The target is a DUF6894 domain-containing protein from Microvirga.

Target sequence: MRYYFHLTNGHDAIRDEEGTEVSDTQAALTSAMEAIEELRASDPSYSEDWQGWRLEIVDSAGRLIQALPLVDSASH

Starting nanobody, numbered sequentially along the chain: DVQLQESGGGLVQAGGSLRLSCAASGSSINGLLVGWWRQAPGKEREFVARIFLGRFIKLADSVKGRFTISIDSAENTLALQMNRLKPEDTAVYYCFAIIDGRYWGQGTQVTVSS

A model of the two together, with the target as the first chain:
Amino acid sequence: MRYYFHLTNGHDAIRDEEGTEVSDTQAALTSAMEAIEELRASDPSYSEDWQGWRLEIVDSAGRLIQALPLVDSASH
Amino acid sequence: DVQLQESGGGLVQAGGSLRLSCAASGSSINGLLVGWWRQAPGKEREFVARIFLGRFIKLADSVKGRFTISIDSAENTLALQMNRLKPEDTAVYYCFAIIDGRYWGQGTQVTVSS
């Protein structure tokens, strides 16, 4: 199934026009969380660049599956 | 099943250039996150470069200005152009992708002689 990974900070949006072929909703969610973890580990400016942004996982019908914050606001 | 295969490594003199390639099979290389990590003998694996969502590029500070990362969608490959190579760039370079799971290549050796 095809899933779309949009970015938004509530004011601006960056749309994923191509999407990614993934087996199911759980795989899409797991892959998104792994990508965020890898970005945090690989980029010392990650928190500054993505503060306030979230990754929205959307299915081919346009339904929001999950929204994941790119930066954990609870960590200060 | 997704498989990643690196190529283009080798021995090169300091100041030289190499181009690494990572061919994907079983999926498009255009995943959520694709990139390159490296591991020198006796050291931990180190981030080199990545592309997030096919457009957001980041390079490690140690390689900025010298390395370039790109995707060739027609060939379904991820490339790493390495210029002005230094002996400290000597490592096994691993292709890495998050598509519908986490995938690593087998690695390609890059050796930079002084």

All structures and binding outcomes here are computed predictions rather than measurements.

## Mutant 1: p.Leu33Ile + p.Ile99Ala

The binder's Leu33, in CDR1, packs against target Ala35, Glu38 and Leu39, while Ile99 in CDR3 hydrogen-bonds through its backbone to target Ser31. The pair is predicted to boost binding greatly and becomes the parent sequence.

Both positions keep their contacts. Binder Asp100 gains hydrogen bonds to target Ser23, although two polar links from CDR2 disappear. A smaller residue at 99 may let the loop settle closer.

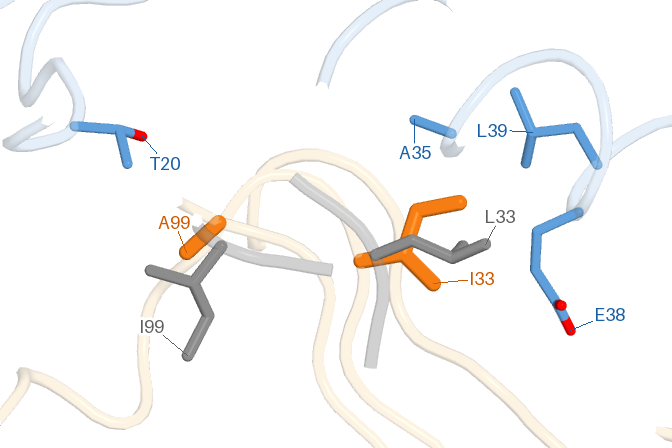
Substitutions p.Leu33Ile + p.Ile99Ala beside target Thr20, Ala35, Glu38 and Leu39, with old side chains gray, new ones orange and target residues blue. These views use one predicted model apiece and draw its polar contacts as dashes; the text follows the consensus of the predictions, so the two can differ.

## Mutant 2: p.Ile33Tyr + p.Arg50Met

Binder Ile33 and CDR2's Arg50 both touch target Leu39. The mutant ranks about level, so the parent sequence stays.

Met50 keeps that contact, while Tyr33 trades it for a hydrogen bond to target Ser42, and binder Trp37 loses target Glu38. Gains and losses may cancel.

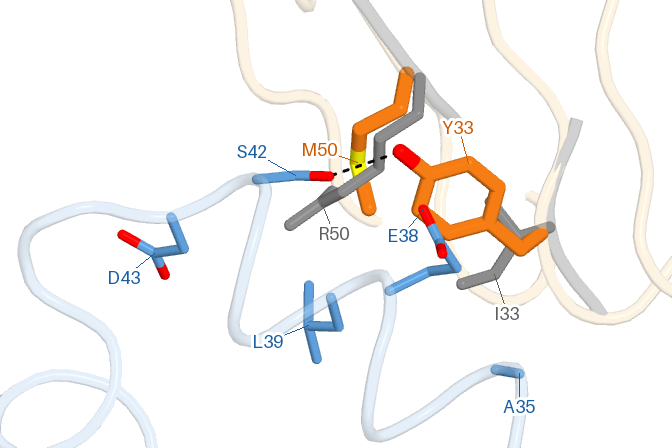
p.Ile33Tyr + p.Arg50Met near target Glu38, Leu39 and Ser42.

## Mutant 3: p.Gly31Trp + p.Arg55Asp

Binder Gly31 grazes target Thr20, and Arg55 in CDR2 hydrogen-bonds to the backbone of target Arg15. This combination is computed to be strongly unfavorable.

Neither new residue holds a steady contact. Aspartate cannot donate arginine's hydrogen bond and brings negative charge toward an acidic target loop, though the bulky tryptophan may also contribute.

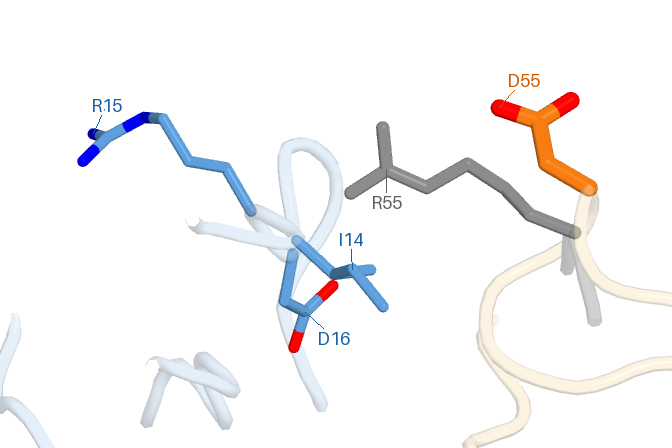
p.Arg55Asp near target Ile14, Arg15 and Asp16.

## Mutant 4: p.Arg55Lys + p.Ala99Ile

Here binder Arg55, bonded to target Arg15, changes alongside Ala99, whose backbone bonds to target Ser31. The result ranks lower.

Lys55 finds no stable partner, so positive charge alone seems insufficient. With Ile99 back, binder Asp100 loses its bonds to target Ser23, supporting the idea that alanine helps seat CDR3.

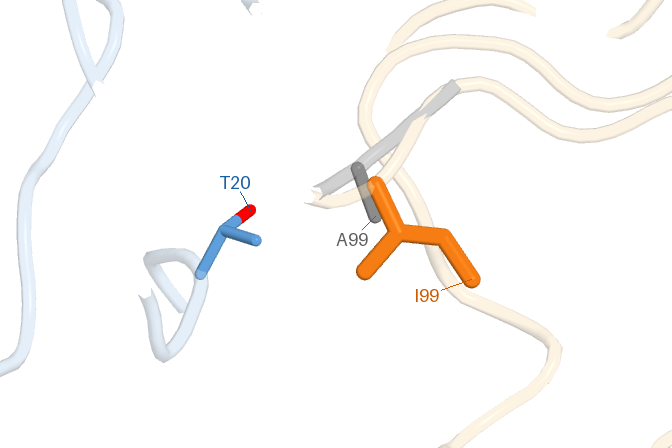
p.Ala99Ile near target Thr20.

## Mutant 5: p.Arg50Tyr + p.Phe96Arg

The binder's Arg50 rests on target Leu39, and Phe96 in CDR3 lies against target Glu38. Together these substitutions are predicted to boost binding, giving a new parent sequence.

Tyr50 keeps Leu39 and adds packing and a hydrogen bond with target Asp43. Its ring and hydroxyl seem suited to this boundary between nonpolar and charged surface. Arg96 adds a salt bridge to Glu38, so either could be responsible.

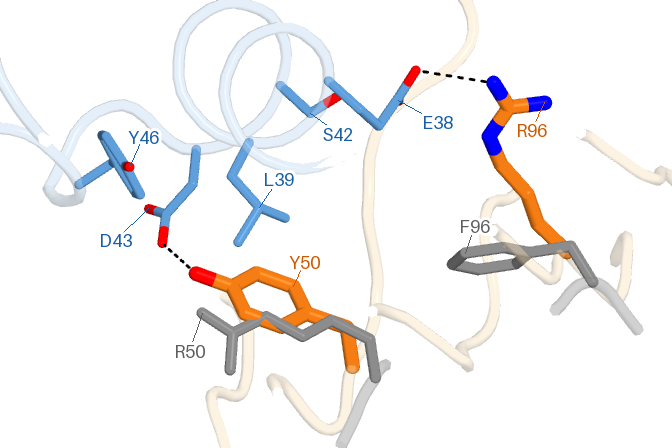
p.Arg50Tyr + p.Phe96Arg beside target Glu38, Leu39 and Asp43.

## Mutant 6: p.Phe52Leu + p.Gly101Ser

In CDR2, Phe52 spans target Leu39 and Trp50, while CDR3's Gly101 only brushes target Ser31. The mutant ranks far lower.

Ser101 adds no firm contact. Leu52 exchanges Leu39 for target Leu7, and binder Ile33 and Trp37 lose their packing on target Glu38. The aromatic ring may help hold the binder against this helix.

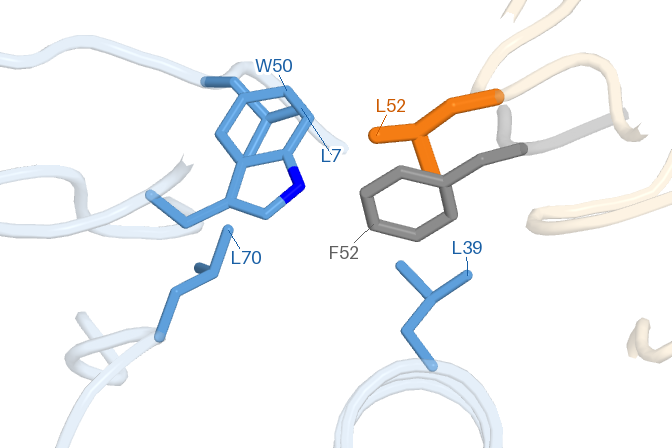
p.Phe52Leu among target Leu7, Leu39, Trp50 and Leu70.

## Mutant 7: p.Leu32Phe + p.Arg55Asp

CDR1's Leu32 nestles among target Phe5, Ser31, Ala32 and Ala35. Binder Arg55 now packs on target Ile14 besides bonding to Arg15. Replacing both is predicted to diminish binding sharply.

Phe32 keeps all of leucine's partners, whereas Asp55 loses the hydrogen bond and scarcely reaches Ile14. Suspicion again falls on aspartate, although crowding by phenylalanine remains possible.

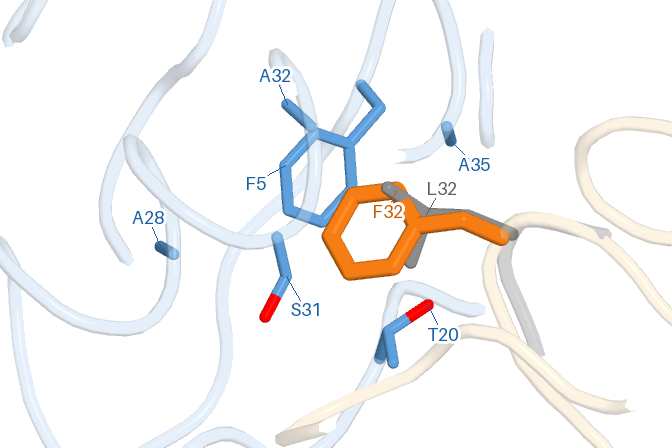
p.Leu32Phe beside target Phe5, Ser31, Ala32 and Ala35.

## Mutant 8: p.Leu32Asp + p.Lys58Asn

Binder Leu32 occupies the largely nonpolar patch by target Phe5. Lys58, in CDR2, hydrogen-bonds to target Ser45 and forms a salt bridge with Asp49. The pair is computed to be highly unfavorable.

No reliable binding geometry emerges, so new contacts cannot be assigned. Burying aspartate would probably be costly, and asparagine lacks lysine's charge and reach.

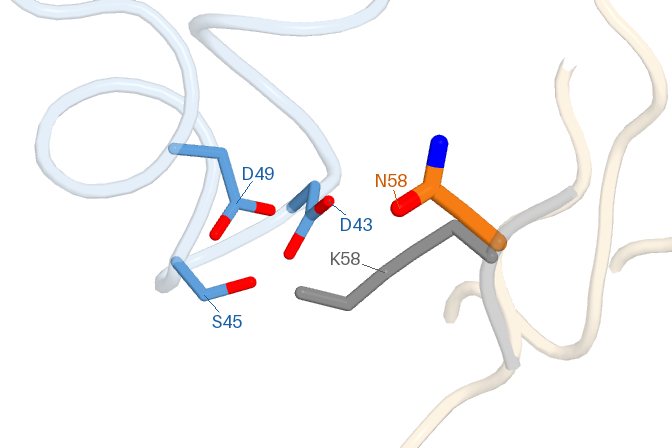
p.Lys58Asn, overlaid on the parent's pose, near target Asp43, Ser45 and Asp49.

## Mutant 9: p.Ile98Thr + p.Asp100Ala

Within CDR3, Ile98 lies along target Glu34, Ala35 and Glu38, while Asp100 touches target Val22 and bonds to Ser23. This mutant falls far below the parent sequence in rank.

Thr98 makes only glancing contact, and Ala100 makes none that lasts. Shortening both side chains probably removes two supports for the loop.

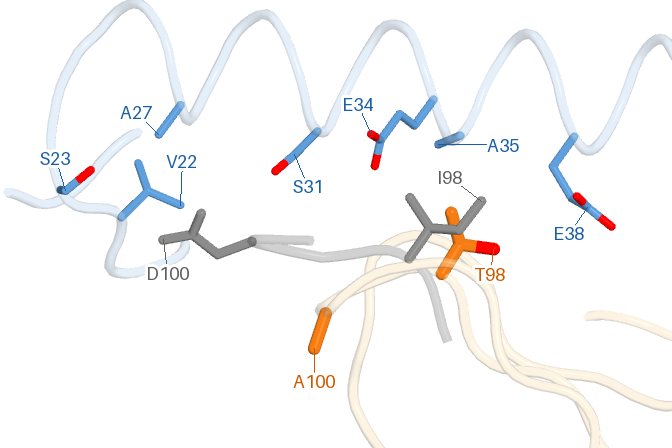
p.Ile98Thr + p.Asp100Ala near target Val22, Ser23, Glu34, Ala35 and Glu38.

## Mutant 10: p.Phe52Leu + p.Asp100Ile

Binder Phe52 bridges target Leu39 and Trp50, and Asp100 hydrogen-bonds to both the backbone and side chain of target Ser23. Changing them is predicted to diminish binding substantially.

Leu52 again swaps Leu39 for target Leu7, and CDR1 loses some helix contacts. Ile100 packs on target Thr20 and Val22, but its side chain cannot hydrogen-bond. The added nonpolar contact apparently fails to offset these losses.

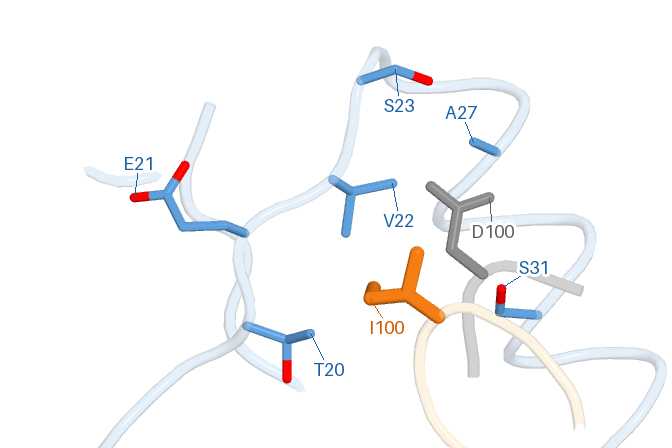
p.Asp100Ile beside target Thr20, Val22 and Ser23.

## Mutant 11: p.Ile33Phe + p.Ile98Trp

These two binder isoleucines share target Ala35 and Glu38, with Ile33 also reaching Leu39 and Ile98 reaching Glu34. The aromatic pair ranks much lower.

Both rings keep the same partners, so their own contacts do not explain the drop. Their bulk may shift the binder, whose Leu32 loses target Ser31 and whose Phe56 loses target Leu7.

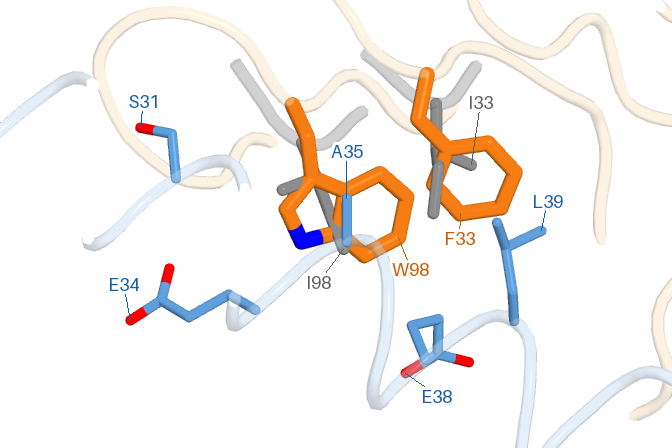
p.Ile33Phe + p.Ile98Trp against target Glu34, Ala35, Glu38 and Leu39.

## Mutant 12: p.Phe52Ile + p.Arg96Trp

Binder Phe52 sits on target Leu39 and Trp50, while Arg96 pairs with target Glu38. The substitutions are computed to be very unfavorable.

Trp96 keeps the packing without the salt bridge. Ile52 behaves like leucine, leaving Leu39 for target Leu7 as CDR1 sheds contacts. The recurring pattern suggests that position 52 needs its ring, though it never changes alone.

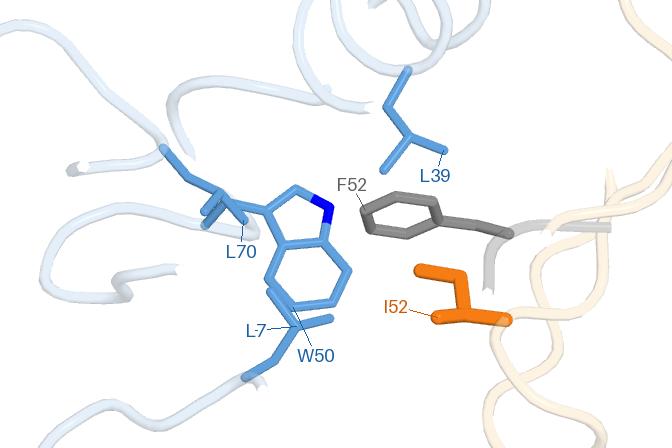
p.Phe52Ile among target Leu7, Leu39, Trp50 and Leu70.

## Mutant 13: p.Tyr50Arg + p.Arg55Phe

The binder's Tyr50 engages target Leu39 and Asp43, and its Arg55 engages target Ile14 and Arg15. Predicted binding diminishes with this pair.

Arg50 keeps only Leu39, forming no salt bridge with Asp43 despite its charge, and Phe55 has no lasting contact. Losing a hydrogen bond at each site probably contributes.

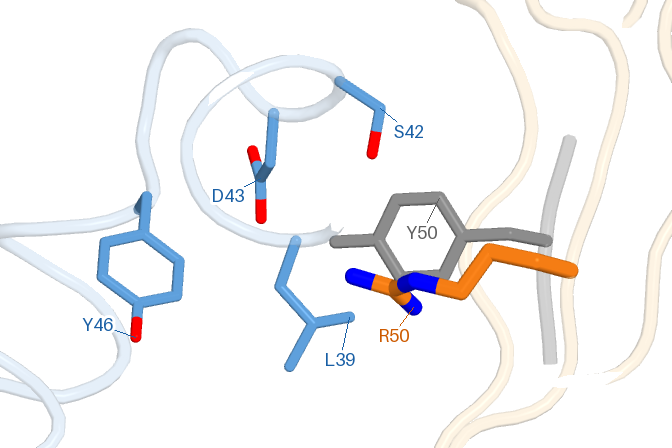
p.Tyr50Arg near target Leu39, Ser42 and Asp43.

## Mutant 14: p.Tyr50Gln + p.Asp100Ile

Binder Tyr50 and Asp100 hydrogen-bond to separate parts of the target, Asp43 and Ser23 respectively. The mutant ranks far lower.

The prediction settles on no dependable arrangement of the complex. Disturbing both anchors at once may leave too little to orient the binder.

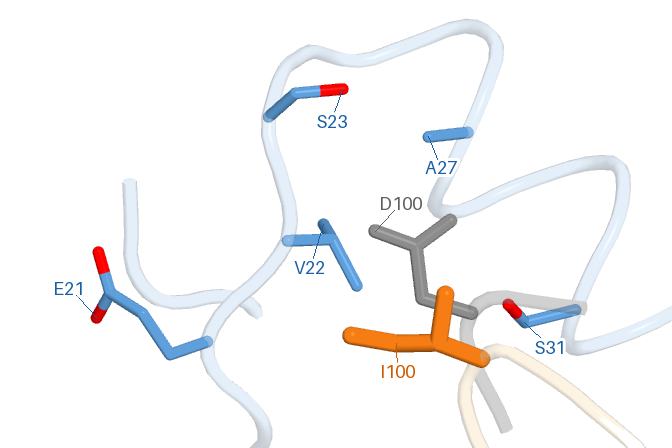
p.Asp100Ile near target Val22, Ser23 and Ser31.

## Mutant 15: p.Tyr50His + p.Lys58Pro

Binder Tyr50 holds target Leu39 and Asp43, while Lys58 reaches target Ser45 and Asp49. This pair is predicted to diminish binding severely.

His50 packs on target Glu38 instead, and Pro58 merely skims Leu39 and Ser42. Both residues' polar links to the acidic loop vanish, and proline may also distort the binder's backbone.

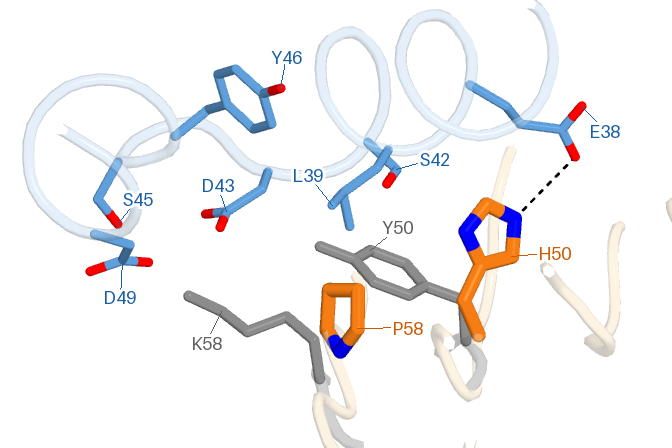
p.Tyr50His + p.Lys58Pro near target Glu38, Leu39, Asp43, Ser45 and Asp49.

## Mutant 16: p.Ile33Leu + p.Arg96Phe

Binder Ile33 packs against target Ala35, Glu38 and Leu39, and Arg96 forms a salt bridge with Glu38. Restoring both starting residues ranks higher, and the mutant becomes the parent sequence.

Leu33 and Phe96 keep the packing. Binder Arg102 switches from target Glu34 to Glu38, and Gly101 regains a backbone hydrogen bond to target Ser31, which may explain the gain. In hindsight, Ala99 and Tyr50 probably account for the earlier improvements.

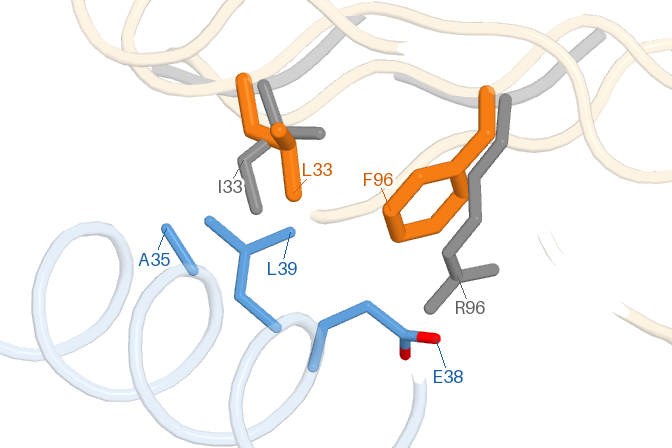
p.Ile33Leu + p.Arg96Phe beside target Ala35, Glu38 and Leu39.

## What the predictions favor

Mutant 16 is the best design overall. It ranks far higher than the start, with a confidently predicted interface, and differs from it only by p.Arg50Tyr + p.Ile99Ala.

Final sequence: DVQLQESGGGLVQAGGSLRLSCAASGSSINGLLVGWWRQAPGKEREFVAYIFLGRFIKLADSVKGRFTISIDSAENTLALQMNRLKPEDTAVYYCFAIADGRYWGQGTQVTVSS

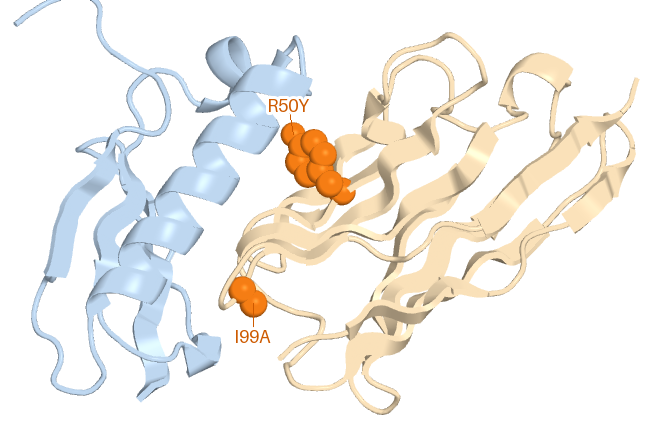
The final complex, with the target pale blue, the binder pale orange and side chains that differ from the start as orange spheres.

The predictions favor medium-sized aliphatic side chains at binder positions 32, 33 and 98, along the target helix from Ser31 to Leu39, with Phe96 against Glu38. Binder Phe52, Leu53 and Phe56 cover the hydrophobic patch around target Leu7, Leu39 and Trp50.

Polar anchors surround this core. Binder Tyr50 bonds to target Asp43, Lys58 pairs with Asp43 and Asp49, and Arg102 pairs with Glu38. A small residue at binder position 99 appears to help Asp100 reach target Ser23. Arginine remains preferred at binder position 55, although it finally retains only its packing on target Ile14.

Because every substitution comes paired, the cautions are inferences. The predictions argue against aspartate at binder positions 32 or 55, aliphatic replacements for Phe52, large rings at 33 and 98 together, and giving up the polar contacts of Tyr50, Lys58 or Asp100.